# Substitutions in a helical minibinder against translation initiation factor IF-2

The target was translation initiation factor IF-2 from Cyanophyceae, possibly a single domain of it: MGFVDIAIADLAADYGVSVETVCAWCDRLGIRYTSPQTRLPLEDAKAIILALTTPAPANDQPDTPQS

The starting design was a minibinder of 94 residues: SPEEEEEMREIREAYREEGVDLDEFVREFRERMERSARRKIREAAAIGEEALRDARREVMTEVALFMMMMRNIREEGRELVRERRRRRGGGEAD

Here is the predicted structure of the unmutated complex.
Amino acid sequence: MGFVDIAIADLAADYGVSVETVCAWCDRLGIRYTSPQTRLPLEDAKAIILALTTPAPANDQPDTPQS
Amino acid sequence: SPEEEEEMREIREAYREEGVDLDEFVREFRERMERSARRKIREAAAIGEEALRDARREVMTEVALFMMMMRNIREEGRELVRERRRRRGGGEAD
């Protein structure tokens, strides 16, 4: 069952970011998804959370949206 | 709370009927996570403060993932409890 996988929308909600921000990180990290309801394996979710919580600008920056 | 404990008890039973020992799964996941966290902190402390800060952030991320997983387990477990109730209750019409 997929209960250990984490939906993109849940990641976005929990970290106070847009779904588009999470999807941009999926794109950069090579993580496949089809919708905000796509459930990511814990390994991929971890990589995204680490990217979202990286202190800026001291680390590699994620793909920055146009803002 | 007593309500949450009772709910989790029912959820564990429902998962067991589906062939999943939820307590063992969660215990093994937590033990793996704790072992990994201790190792990361030990290795980072030997390197320095910056590495230690990075390691702590990674460990906190794993804790957050564990909490998200537990939320998913509860939500899907509620559906399993409802199905289990229907099987038992449906066979004994009130």

The binder met the site mainly through its third helix. Target residues Leu42, Ala45, Ile49 and Leu50 formed a nonpolar helical surface around Lys46, while another target helix presented Leu11, Asp14 and Tyr15. The target's N-terminal loop offered Phe3, Val4, Ile6 and exposed backbone. All structures and binding outcomes here were computed, and experiments might show something different.

## Round 1: M33L and E62D

M33L with E62D was flagged as probably binding tighter than the starting design. On the third helix, binder Glu62 had packed against target Lys46 and formed a salt bridge with it. The shorter Asp62 kept the bridge without the packing. Binder position 33, on the second helix, had no steady target contact as either residue, so the contacts did not explain the gain. Both substitutions were carried forward.

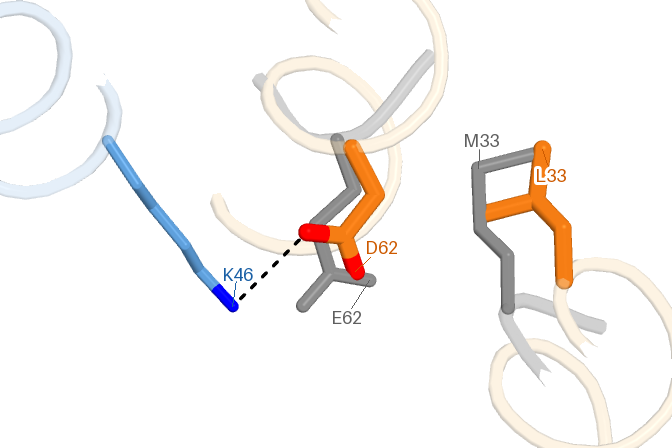
E62D and M33L are shown with target Lys46, with old side chains in gray, new ones in orange and the target in blue. These views use one predicted model apiece and draw its polar contacts as dashes; some don't hold up in repeat predictions, and the text doesn't count them.

## Round 2: E58S and N72S

After E58S and N72S, the binder was predicted to bind far more loosely than the best design so far. Binder Glu58 had made a salt bridge to target Lys46, and binder Asn72 had hydrogen-bonded to the backbone of target Phe3 and Asp5. The variant could not be placed reliably and was dropped. Serine may have been too short for either job.

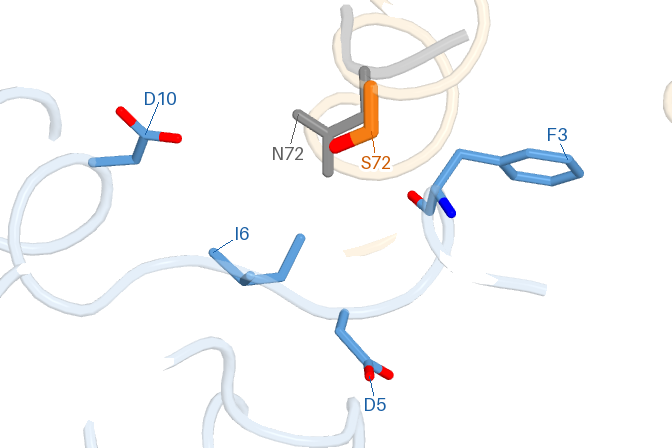
N72S is overlaid on the earlier pose, beside target Phe3, Asp5, Ile6 and Asp10.

## Round 3: R57K and D62Q

R57K and D62Q made for a much worse predicted binder, with no dependable bound arrangement. Binder Arg57 had hydrogen-bonded to target Thr54, and lysine kept its charge but not its reach or geometry. Binder Gln62 removed a negative charge beside target Lys46. Either change could have been responsible, and neither was kept.

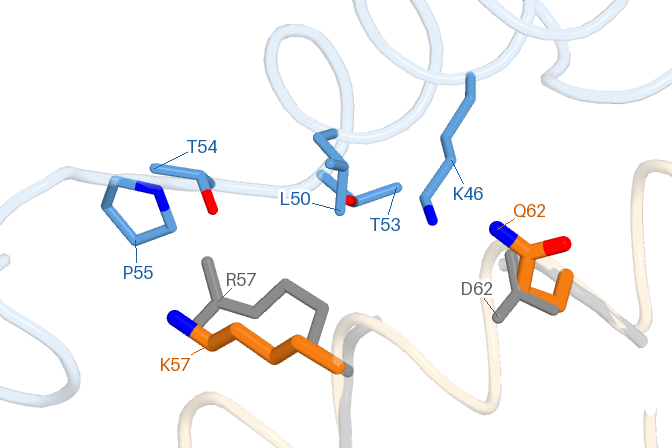
R57K and D62Q are overlaid on the earlier pose, near target Lys46, Leu50 and Thr54.

## Round 4: F29Y and L65F

F29Y with L65F was rejected as probably far looser than the best design so far. Binder Leu65 had nestled among target Leu42, Ala45, Lys46 and Ile49, with binder Phe29 also touching Leu42. The variant's placement was uncertain. A rigid ring at 65 may have crowded that niche, although the hydroxyl added at 29 could also have been costly.

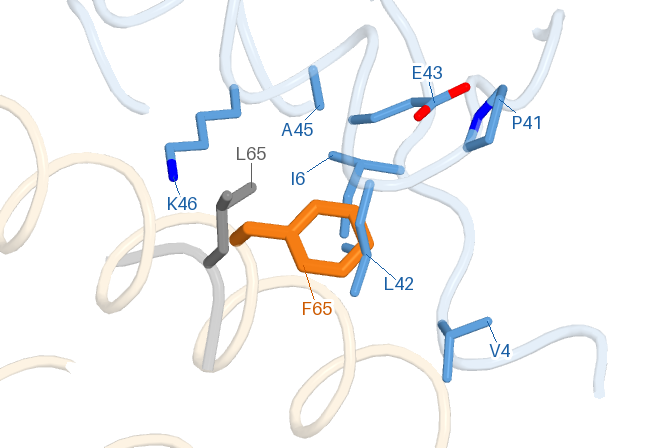
L65F is overlaid on the earlier pose, among target Val4, Ile6, Leu42, Ala45 and Lys46.

## Round 5: F25L and E76M

After F25L and E76M, modelled binding was much weaker, and the pair was set aside. Both new side chains still lay against target Phe3, and binder Phe29 gained contact with target Val4. However, the binder lost an aromatic ring at 25 and the salt bridge from its Glu76 to target Arg39. This round could not separate those losses.

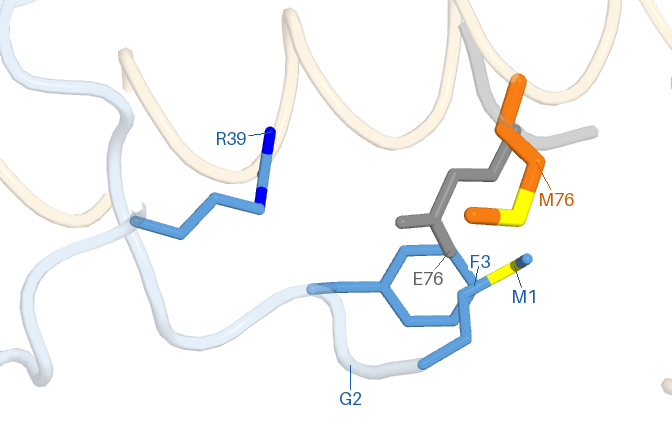
E76M is shown with target Met1, Gly2, Phe3 and Arg39.

## Round 6: T61A and E76N

T61A and E76N left predicted binding about unchanged and were not adopted. Binder Ala61 kept threonine's contacts with target Ile49 and Leu50 but not Lys46, and binder Leu65 lost touch with target Leu42. Binder Asn76 only grazed target Phe3 and made no bridge to Arg39. That bridge therefore looked dispensable, unless the alanine was compensating for its loss.

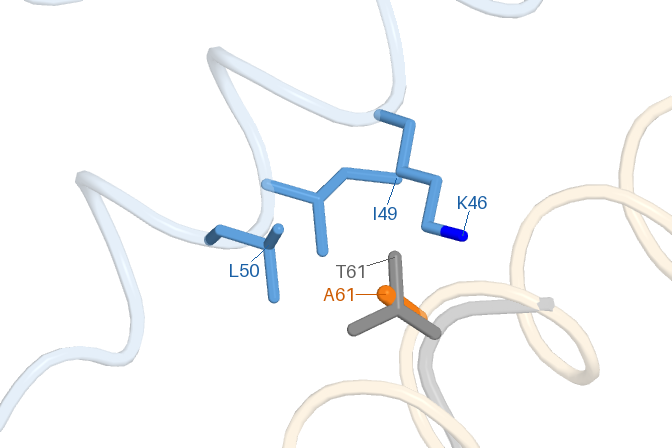
T61A is shown with target Lys46, Ile49 and Leu50.

## Round 7: R53L and M68I

R53L with M68I came out as probably indistinguishable from the best design so far, which stayed in place. Binder position 53 made no lasting target contact before or after. Binder Met68 had reached target Ile6, Leu11, Asp14 and Tyr15, whereas the shorter, branched Ile68 reached only Ile6. Methionine's wider coverage was apparently not essential in this pairing.

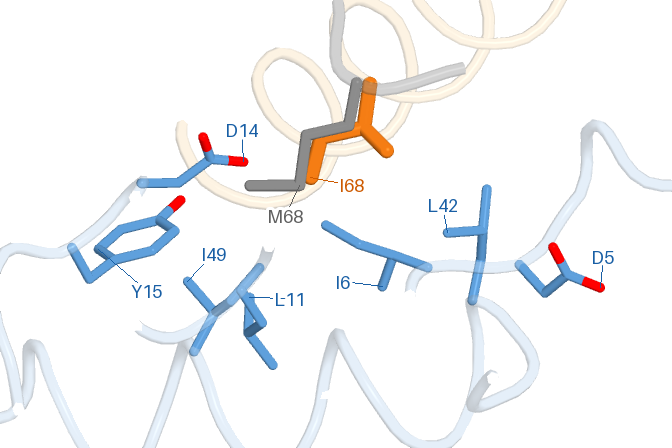
M68I is shown with target Ile6, Leu11, Asp14 and Tyr15.

## Round 8: R71Q and I73V

After R71Q and I73V, the binder was expected to bind far more loosely. Neutral glutamine could not reproduce the salt bridge from binder Arg71 to target Asp14, and valine shortened a side chain that had rested on target Phe3. Both losses were plausible causes, but there was no trustworthy complex to check them against. The pair was discarded.

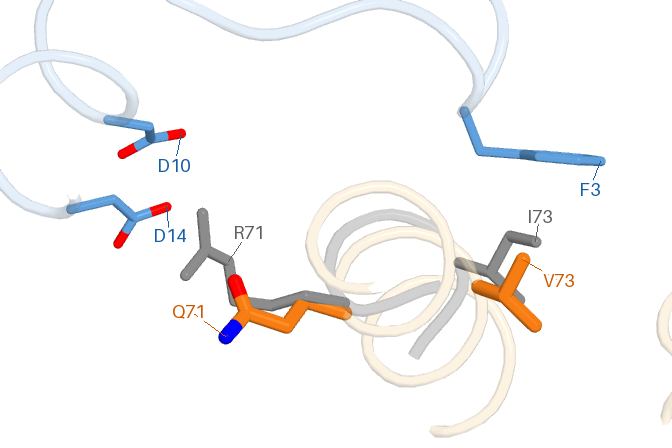
R71Q and I73V are shown with target Phe3, Asp10 and Asp14.

## Round 9: F25P and L65P

F25P and L65P made for a far worse binder in the predictions and went no further. Binder Phe25 had touched target Phe3, and binder Leu65 had filled the niche beside target Ala45. No convincing binding mode remained. Proline lacks the backbone hydrogen that a helix needs, so the substitutions may have distorted the second and third helices as well as removing packing.

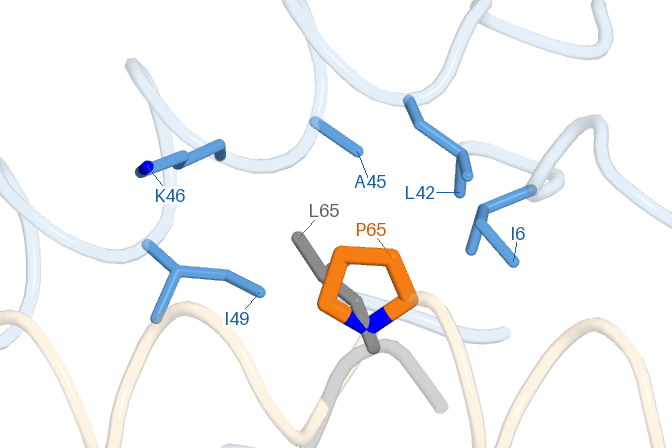
L65P is overlaid on the earlier pose, among target Leu42, Ala45, Lys46 and Ile49.

## Round 10: Y15V and F25M

Y15V with F25M was flagged as probably looser than the best design so far and was not kept. Binder Tyr15, on the first helix, and Phe25, on the second, had both leaned on target Phe3. Their replacements did too, so the contact pattern gave no explanation. Aromatic rings may simply have enclosed Phe3 better than valine and methionine.

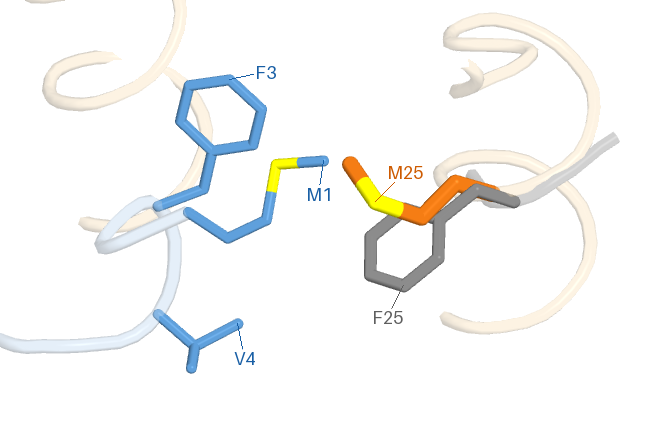
F25M is shown with target Met1, Phe3 and Val4.

## Round 11: E58L and D62K

After E58L and D62K, computed binding fell sharply, and the variant was dropped. Binder Glu58 and Asp62 had both paired with target Lys46. The substitutions removed these acids and put a positive charge in place of one. Lost attraction and added repulsion were the likely causes, though the variant could not be positioned with confidence.

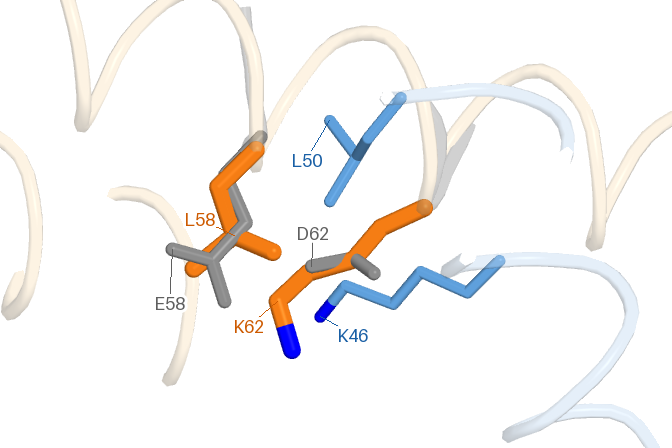
E58L and D62K are overlaid on the earlier pose, beside target Lys46 and Leu50.

## Round 12: M68R and R71M

M68R and R71M produced a much poorer predicted binder and were rejected. Binder Arg68 still touched target Ile6 and formed salt bridges with Asp10 and Asp14, but gave up methionine's packing on Leu11, Asp14 and Tyr15. Binder Met71 lost the original bridge to target Asp14, and binder Leu65 lost contact with target Ala45. The new bridges may not have repaid the cost of moving a charge into a partly nonpolar spot.

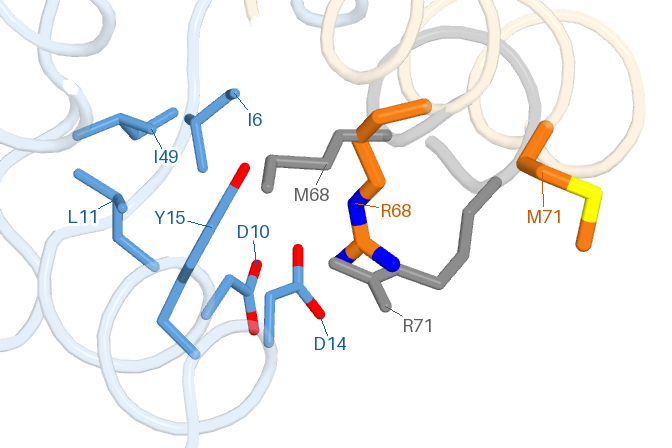
M68R and R71M are shown with target Ile6, Asp10, Leu11, Asp14 and Tyr15.

## Round 13: F25Y and K40E

F25Y with K40E was set aside as probably looser than the best design so far. Binder Tyr25 hydrogen-bonded to the backbone of target Gly2 and Phe3 and lay against Gly2, but neither it nor binder Tyr15 still packed against Phe3. K40E removed a like charge near target Lys46 without creating a stable contact. The lost aromatic packing may have outweighed both apparent benefits.

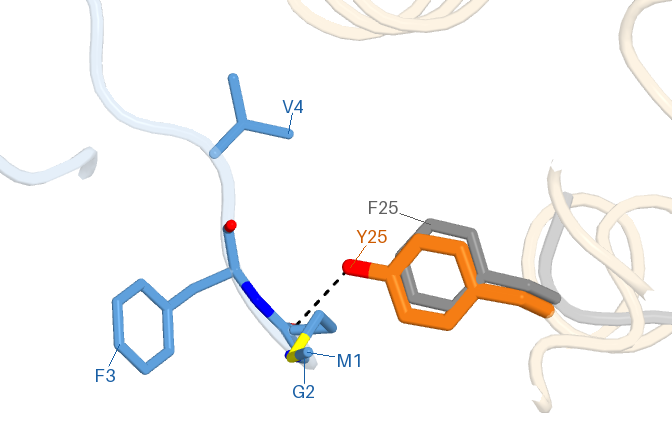
F25Y is shown with target Met1, Gly2, Phe3 and Val4.

## Round 14: T61V and D62E

After T61V and D62E, the binder was predicted to bind much more loosely, so neither was retained. Binder Val61 touched target Ile49 and Leu50 but no longer Lys46. Binder Glu62 kept the bridge to that lysine and packed against it again, while binder Leu65 lost target Leu42. The same losses had been tolerated in round 6, so they did not explain the drop. A preference for aspartate at 62 would fit both this round and round 1, but was never tested alone.

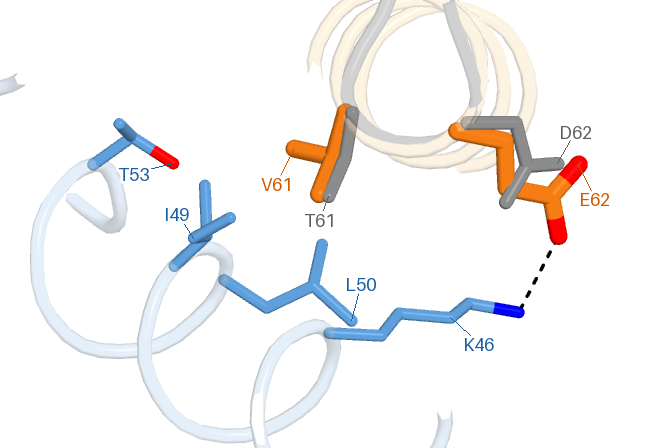
T61V and D62E are shown with target Lys46, Ile49, Leu50 and Thr53.

## Round 15: A44G and T61A

A44G and T61A made for a better predicted binder, and both were carried forward. Binder position 44, on the second helix, had no persistent target contact in either form. Binder Ala61 again kept target Ile49 and Leu50 while releasing Lys46. Alanine favors helices more than threonine does and may have suited this nonpolar surface. Its different partners here and in round 6 left its own contribution uncertain.

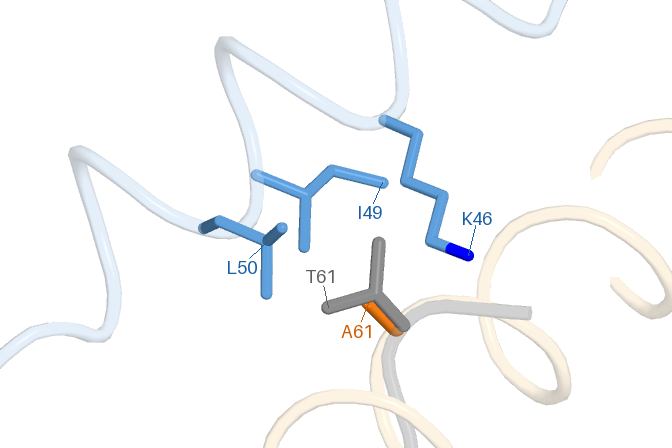
T61A is shown beside target Lys46, Ile49 and Leu50.

## Round 16: V20F and E75R

V20F with E75R was flagged as probably tighter than the best design so far. In a binder loop, Val20 had only brushed target Met1, whereas Phe20 packed against both Met1 and Phe3. On the third helix, binder Glu75 had lacked a steady partner, and Arg75 formed a salt bridge with target Asp10. Either the added aromatic surface or the complementary charge could have helped, and both were kept.

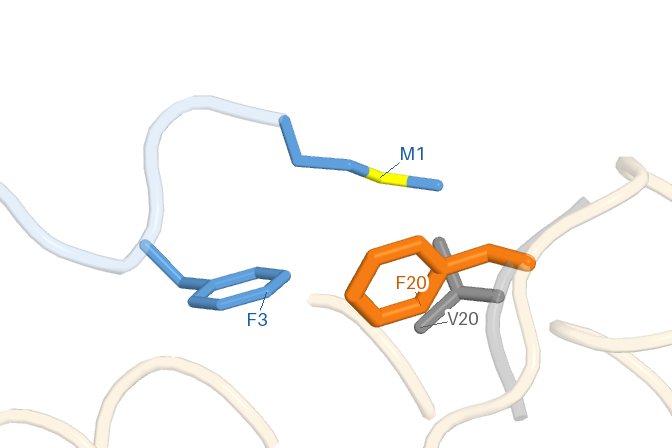
V20F is shown with target Met1 and Phe3.

## Round 17: E58L and L65H

After E58L and L65H, expected binding was far weaker than for the best design so far, and the pair was discarded. Binder Leu58 could not maintain the salt bridge to target Lys46. Binder His65 put a polar ring where leucine had met target Leu42, Ala45 and Ile49. With no reliable bound structure, either remained a plausible cause.

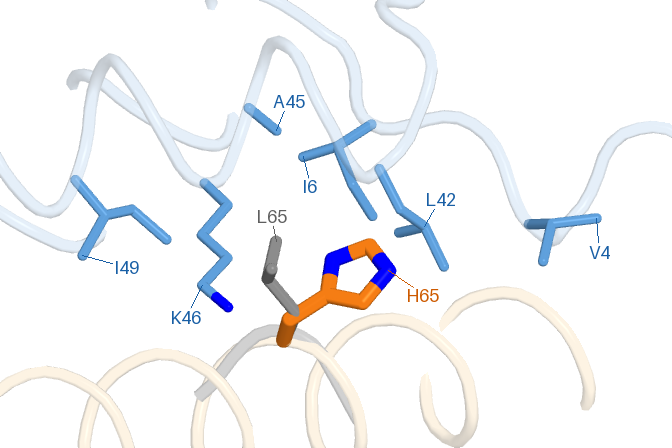
L65H is overlaid on the earlier pose, among target Leu42, Ala45, Lys46 and Ile49.

## The design with V20F, M33L, A44G, T61A, E62D and E75R

The best design overall came from round 16: SPEEEEEMREIREAYREEGFDLDEFVREFRERLERSARRKIREGAAIGEEALRDARREVMADVALFMMMMRNIRREGRELVRERRRRRGGGEAD

It was predicted to bind far better than the starting design, and its interface was modelled with confidence.

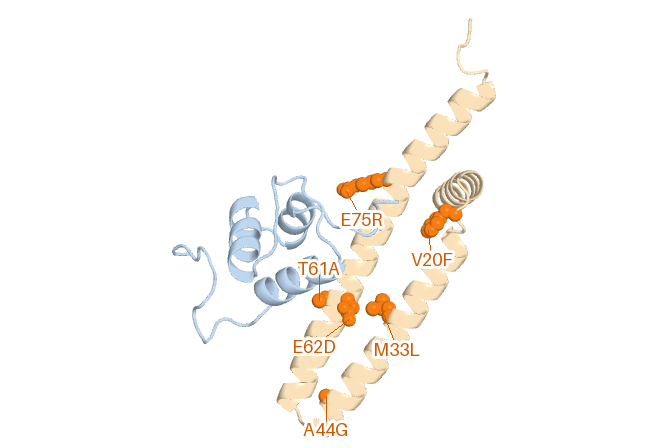
The whole final complex is shown with the target in pale blue, the binder in pale orange and side chains that differ from the start as orange spheres.

## What the predictions favored

Because substitutions came in pairs, the preferences at single positions were inferences. Along the binder's third helix, the predictions favored Glu58 and Asp62 flanking target Lys46, a small Ala61 against target Ile49 and Leu50, and an aliphatic Leu65 in the niche by target Ala45. They also favored a nonpolar residue at binder position 68, Asn72 against the target's loop backbone, and arginines at 71 and 75 facing target Asp14 and Asp10. Binder Arg57 and Phe29 stayed in place, against target Thr54 and Leu42 respectively.

Around target Phe3, the favored arrangement was an aromatic cluster of binder Tyr15, Phe20 and Phe25, supported by Met69 and Ile73. Binder position 76 seemed more tolerant, at least of asparagine.

The changes to avoid, on these predictions, were removing the acids beside target Lys46, putting rings at binder position 65, placing proline in the helices, replacing binder Phe25, and moving the positive charge from 71 to 68. New salt bridges or hydrogen bonds did not improve predicted binding when they came at the expense of nonpolar packing.